# Fitting a minibinder to a putative Oceanicaulis acetyltransferase

Covering a protein surface strips water from it, which favors nonpolar groups but leaves charged ones needing new partners. The site considered here, on a putative acetyltransferase from Oceanicaulis, mixes both kinds, and a 64-residue minibinder must accommodate them together. All structures and outcomes below are model predictions rather than experimental results.

Target sequence: MPETTLTRLEPDQFDAVNAMILRSKAFWGYDADMMAKMETVLRLDPAAAAEGRAIAAWQAGAPMGLAQISAPYEAEGGFAVMLDLLFIAPEAIGSGLGKQLYDWALDQARMADAVSLHILSDPNARGFYTAMGASFVEDRPSKLIPDRVLPWLEHRLT

Starting binder: MIKNDILLSVYTIDKKGKSTLEKFKLKGVTLKEAEKKEKEHKDYYVSKGYEFYSSLKIKGEIEN

Initially, the binder's strands lie against target P11, F14 and P46, its helix meets target T40 and R43, and its C-terminal loop reaches target D84 and K143. Each trial mutates the running best and is compared with it.

## Trial 1: S54Q

The model suggests that S54Q leaves affinity far lower than before. Binder S54, in the third strand, only grazes target R43, L44 and P46. With glutamine, no reliable complex emerges, perhaps because the longer side chain lacks room.

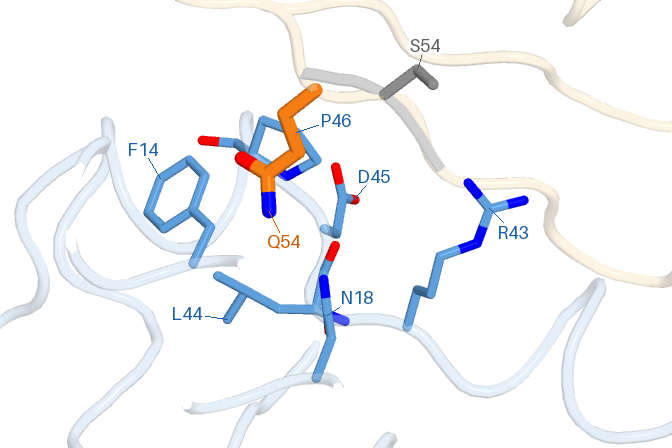
S54Q overlaid on the earlier pose near target R43, L44 and P46, with the old side chain gray, the new one orange and target residues blue. Here and below, any dashes link polar atoms that lie close in one sampled model; the text counts only contacts that most of the models share.

## Trial 2: Y53L and S54D

From what the model says, Y53L with S54D likely diminishes binding greatly. Binder Y53, also in the third strand, rests against target P11 and F14, and the variant cannot be placed with confidence. Either losing the aromatic ring or adding a charge beside it could be responsible.

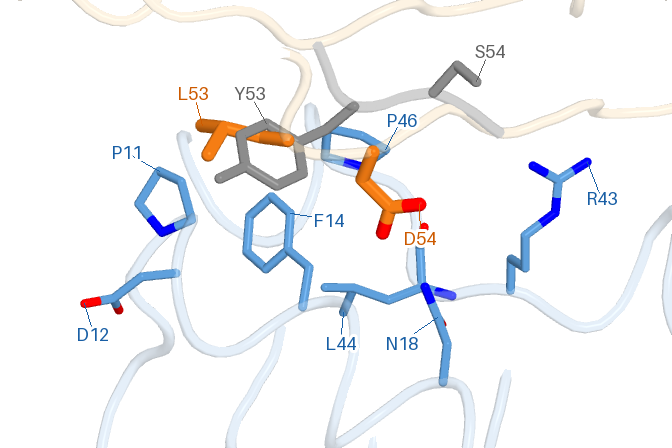
Y53L and S54D overlaid on the earlier pose near target P11, F14 and R43.

## Trial 3: L56M

The model's output for L56M is essentially unaltered binding. Binder L56, in the third strand, lightly brushes target T40, V41 and R43, whereas methionine settles against T40. Binder S54 gains a hydrogen bond to target R43 while binder S9 loses one to target D45, among other shifts that may offset each other. Leucine stays.

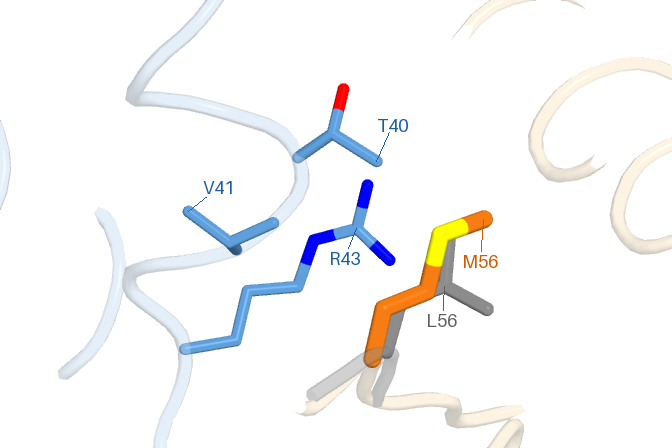
L56M beside target T40, V41 and R43.

## Trial 4: L56Q

The model suggests that L56Q lowers affinity sharply, and it offers no dependable pose. Glutamine resembles methionine in length but is polar, so leucine's sparse contacts may conceal a need for nonpolar character, possibly within the binder's own fold.

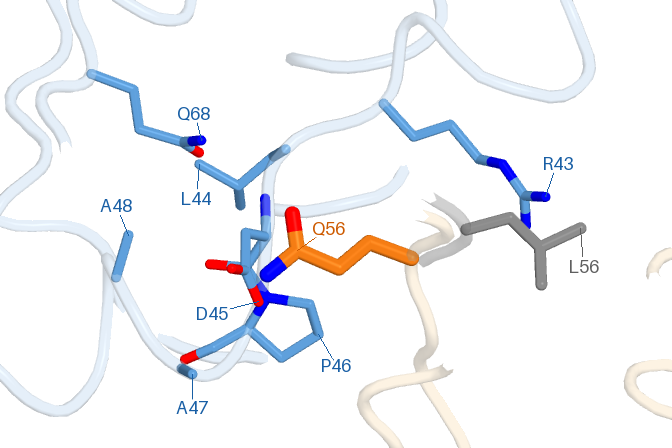
L56Q overlaid on the earlier pose, with target R43, L44, D45 and P46.

## Trial 5: Y11L

According to the model, Y11L likely enhances binding. Binder Y11, in the first strand, touches target P11 and P46; leucine keeps both and adds F14. A branched aliphatic side chain seems to fit this nonpolar patch better than the rigid phenol. The variant becomes the running best.

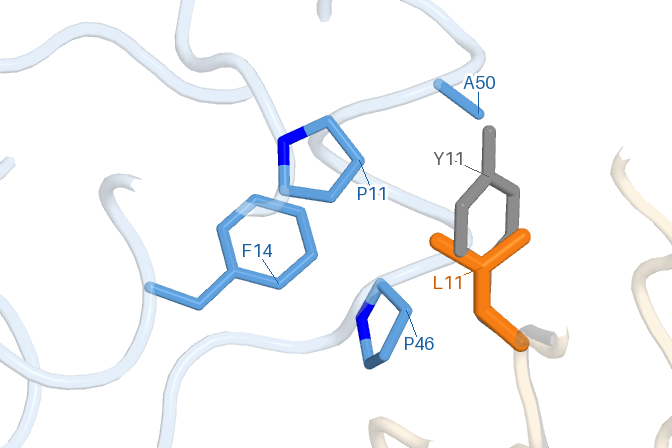
Y11L among target P11, F14 and P46.

## Trial 6: L11V

For L11V, the model returns severely impaired binding. Valine keeps target P46 but loses P11 and F14, and a new contact between binder S9 and target P46 does not compensate. One carbon shorter than leucine, valine probably cannot span the patch.

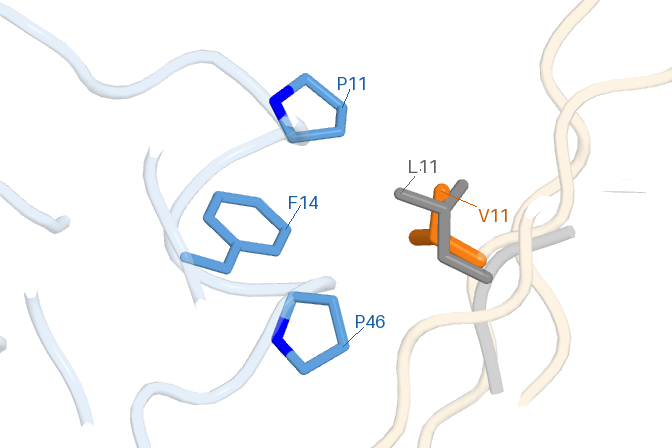
L11V with target P11, F14 and P46.

## Trial 7: E61T and I62H

The model suggests that E61T with I62H leaves affinity much reduced. In the C-terminal loop, binder E61 hydrogen bonds to target S142 and the backbone of K143 and L144, while binder I62 lies against target D84 and L85. The variant has no trustworthy pose. Threonine may be too short to keep those bonds, but histidine could equally be the cause.

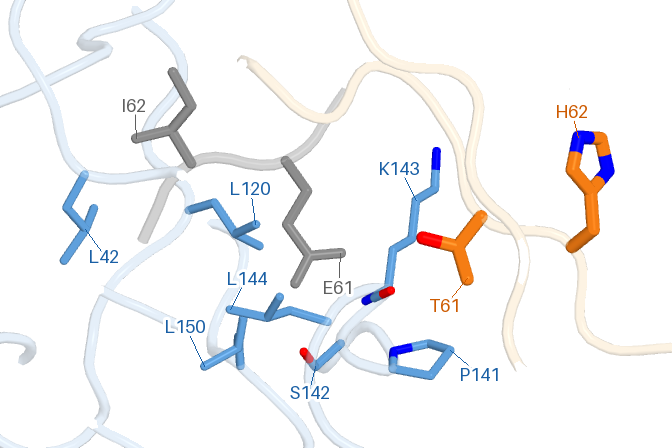
E61T and I62H overlaid on the earlier pose near target S142, K143 and L144.

## Trial 8: E61D and I62S

From what the model says, E61D with I62S likely strengthens binding. Binder D61 gives up target S142 but keeps the hydrogen bonds to the K143 and L144 backbone and reaches L120. Binder S62 retains target D84 without L85, and binder N64 trades target Y129 for F87. Smaller polar residues may let the loop settle more easily, although neither mutation is tested alone. Both are carried forward.

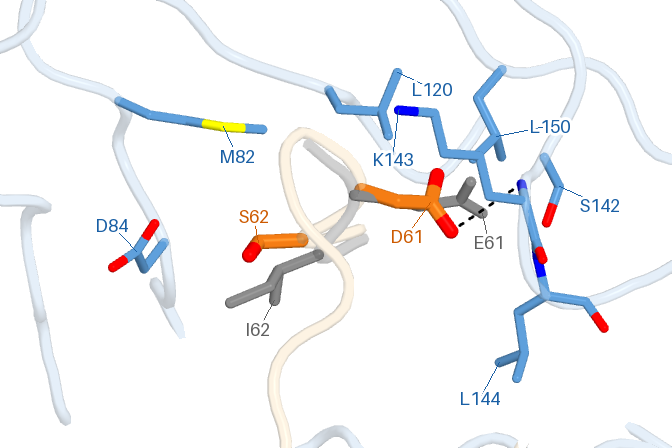
E61D and I62S near target D84, L120, K143 and L144.

## Trial 9: L21N and S55G

The output for L21N with S55G is impaired binding. Binder L21, in the second strand, covers target P46 and A47, which asparagine only skims. In the third strand, glycine, like serine, has little contact with target R43, L44 and P46. Lost nonpolar packing is a plausible cause, as is a strand loosened by glycine.

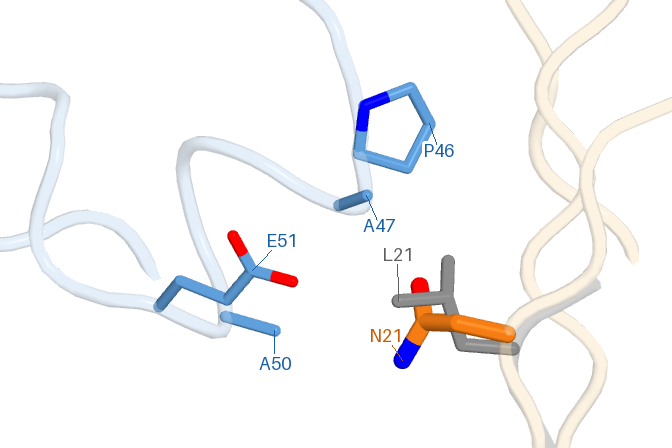
L21N beside target P46, A47 and A50.

## Trial 10: L56Y

The model suggests that L56Y leaves affinity far lower. Leucine's light contact with target T40, V41 and R43 gives way to an uncertain complex. Since methionine is tolerated and glutamine is not, the position appears to need a nonpolar side chain slimmer than tyrosine.

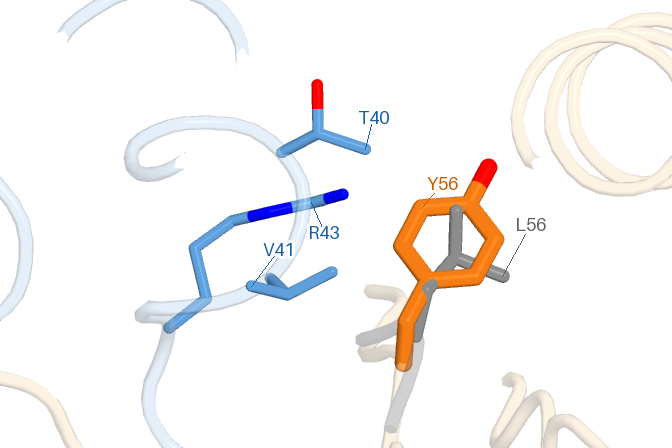
L56Y overlaid on the earlier pose near target T40, V41 and R43.

## Trial 11: L11K

By the model's account, L11K likely weakens binding greatly, with no credible pose remaining. Lysine would bring a charge to where leucine meets target P11, F14 and P46, none of which can replace the water it would lose.

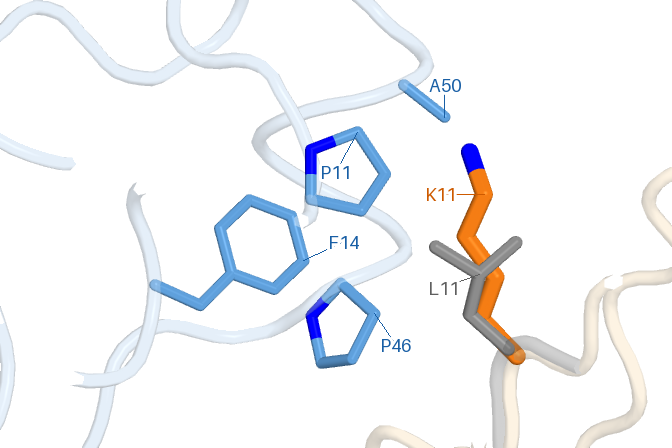
L11K with target P11, F14 and P46.

## Trial 12: L21M and K23H

For L21M with K23H, the model returns roughly unchanged binding. Methionine preserves the packing against target P46 and A47. Histidine, also in the second strand, hardly reaches target A47 and drops both the lysine's salt bridge to target E51 and its proximity to positive R53, effects that may cancel. Binder S9 also loses target D45, and binder L11 loses target F14. Neither mutation is kept.

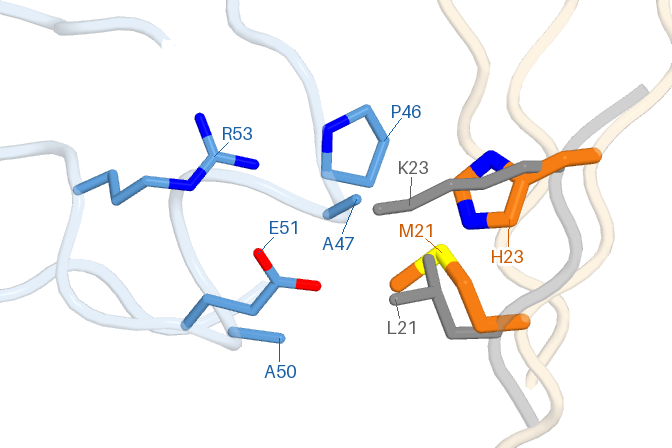
L21M and K23H near target P46, A47, E51 and R53.

## Trial 13: L21V and L31Y

The model suggests that L21V with L31Y reduces affinity steeply, and it cannot position the binder reliably. Valine may fall short of target P46 and A47, or tyrosine may crowd the place where binder L31, in the helix, meets target T40.

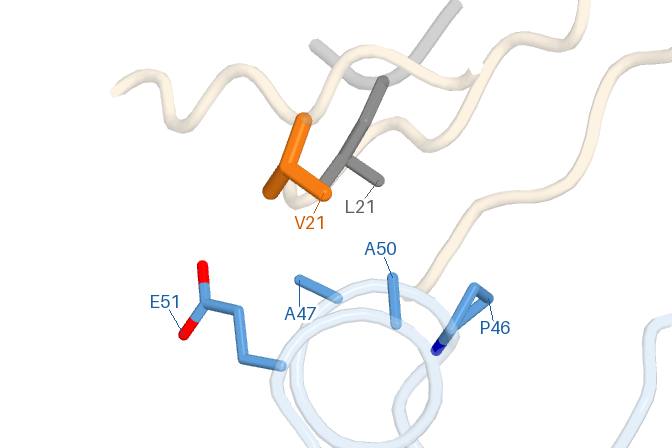
L21V beside target P46 and A47.

## Trial 14: S55Q and E63L

From what the model says, S55Q with E63L likely diminishes binding substantially. Binder Q55 improves on serine's faint contacts, lying along target R43, L44 and D45 and hydrogen bonding to the R43 backbone. However, binder E63, in the C-terminal loop, forms salt bridges with target K25 and R148, whereas leucine rests only on target L42. Binder N64 also loses hydrogen bonds to target D84 and L120, and binder L21 leaves target P46. Disruption of the loop plausibly outweighs any gain at position 55.

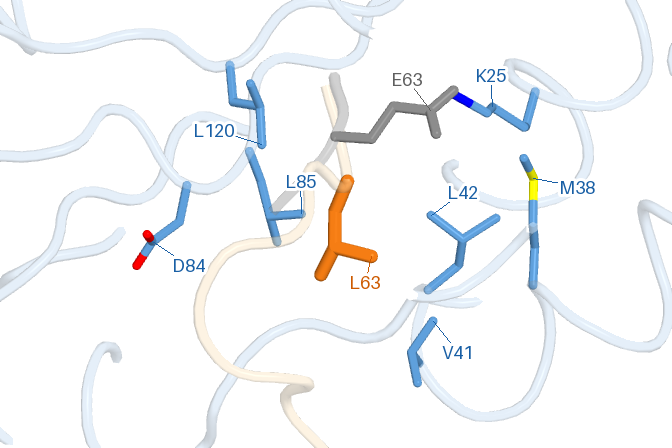
E63L with target K25, L42, D84 and L120.

## Trial 15: S54V and E63R

The output for S54V with E63R is heavily impaired binding, without a convincing pose. Arginine would face positive target K25 and R148 in place of glutamate's salt bridges. Valine might also disturb the hydrogen bond that the backbone of binder S54 now makes to target R43, so charge reversal is not the only candidate.

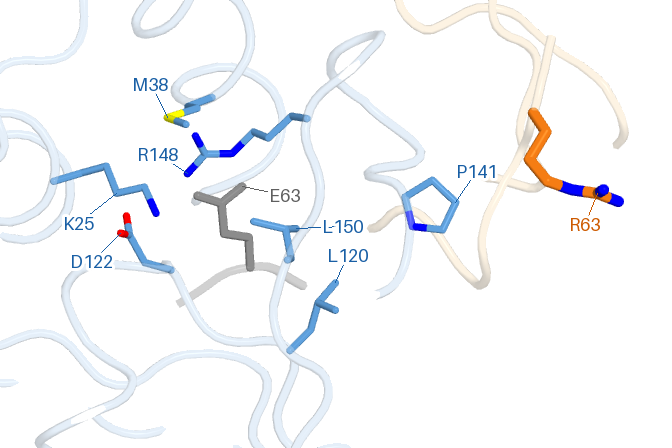
E63R overlaid on the earlier pose near target K25, D122 and R148.

## Trial 16: S55Y and S62N

The model suggests that S55Y with S62N leaves affinity much lower, and the arrangement of the complex is uncertain. Both mutations enlarge a serine, one lightly touching target R43 through P46 and the other against target D84. Crowding is possible at either place, but the contacts do not settle the cause.

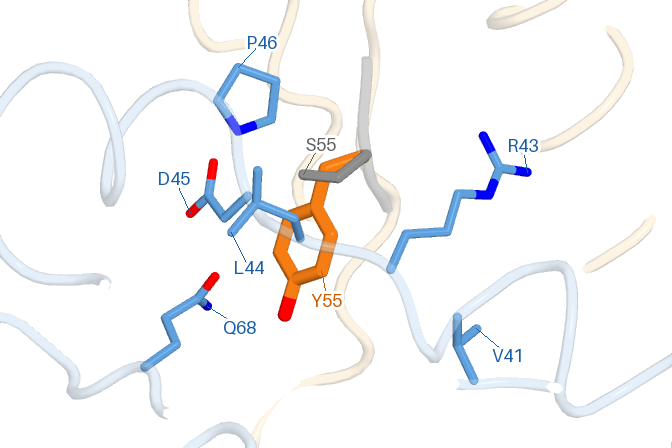
S55Y near target R43, L44, D45 and P46.

## Trial 17: N4F and E63D

According to the model, N4F with E63D likely enhances binding. In the first strand, phenylalanine exchanges asparagine's hydrogen bond to the target K143 backbone for packing against K143 and L144. Binder D63 keeps the salt bridges to target K25 and R148 and adds a backbone hydrogen bond to K25, though it remains near negative D122. Binder S62 now hydrogen bonds to the target D84 backbone and binder N64 to target Y129, while binder D61 loses its bond to target L144. Added nonpolar burial and a reseated loop may both contribute. Both mutations are kept.

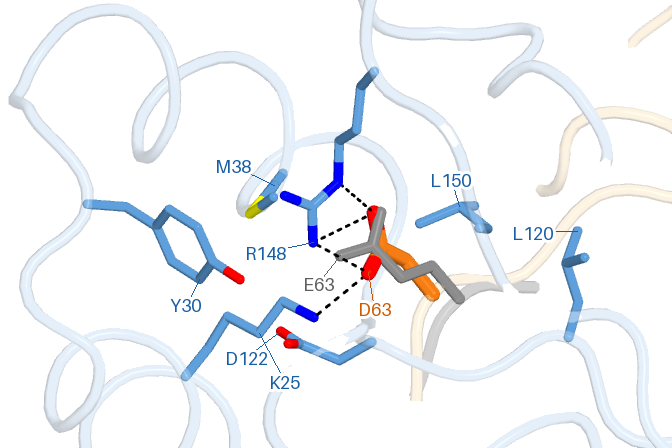
E63D among target K25, D122, R148 and L150.

## The resulting design

The best design overall carries N4F, Y11L, E61D, I62S and E63D. It is predicted to bind far better than the start, with a confidently modelled interface.

Final binder: MIKFDILLSVLTIDKKGKSTLEKFKLKGVTLKEAEKKEKEHKDYYVSKGYEFYSSLKIKGDSDN

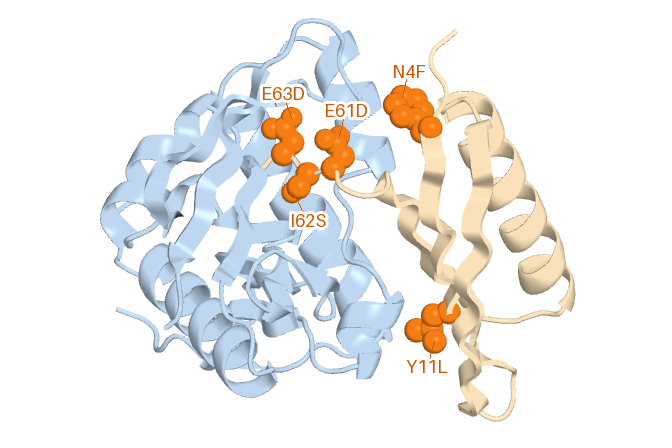
The final complex, with the target pale blue, the binder pale orange and side chains that differ from the start as orange spheres.

## What this target wants from a binder

The predictions favor nonpolar side chains of suitable reach on the binder's strands. The clearest case is leucine at binder position 11, spanning target P11, F14 and P46. Leucine or methionine suits position 21, against target P46 and A47, and also position 56. Binder Y53 adds cover on target P11 and F14, while binder F4 and I58 engage target K143 and L144.

In the C-terminal loop, the predictions favor compact polar residues, though the evidence comes from paired mutations: aspartate at 61, serine at 62, and an acid at 63 facing target K25 and R148. Binder N64 bonds to the target backbone nearby, and binder E38 and K57 supply salt bridges to target R43 and D84; these three are never varied.

The same predictions argue against valine or lysine at binder position 11, glutamine or tyrosine at 56, and glutamine at 54. Less certainly, they discourage replacing serine at 54 or 55 at all, or removing the negative charge at 63.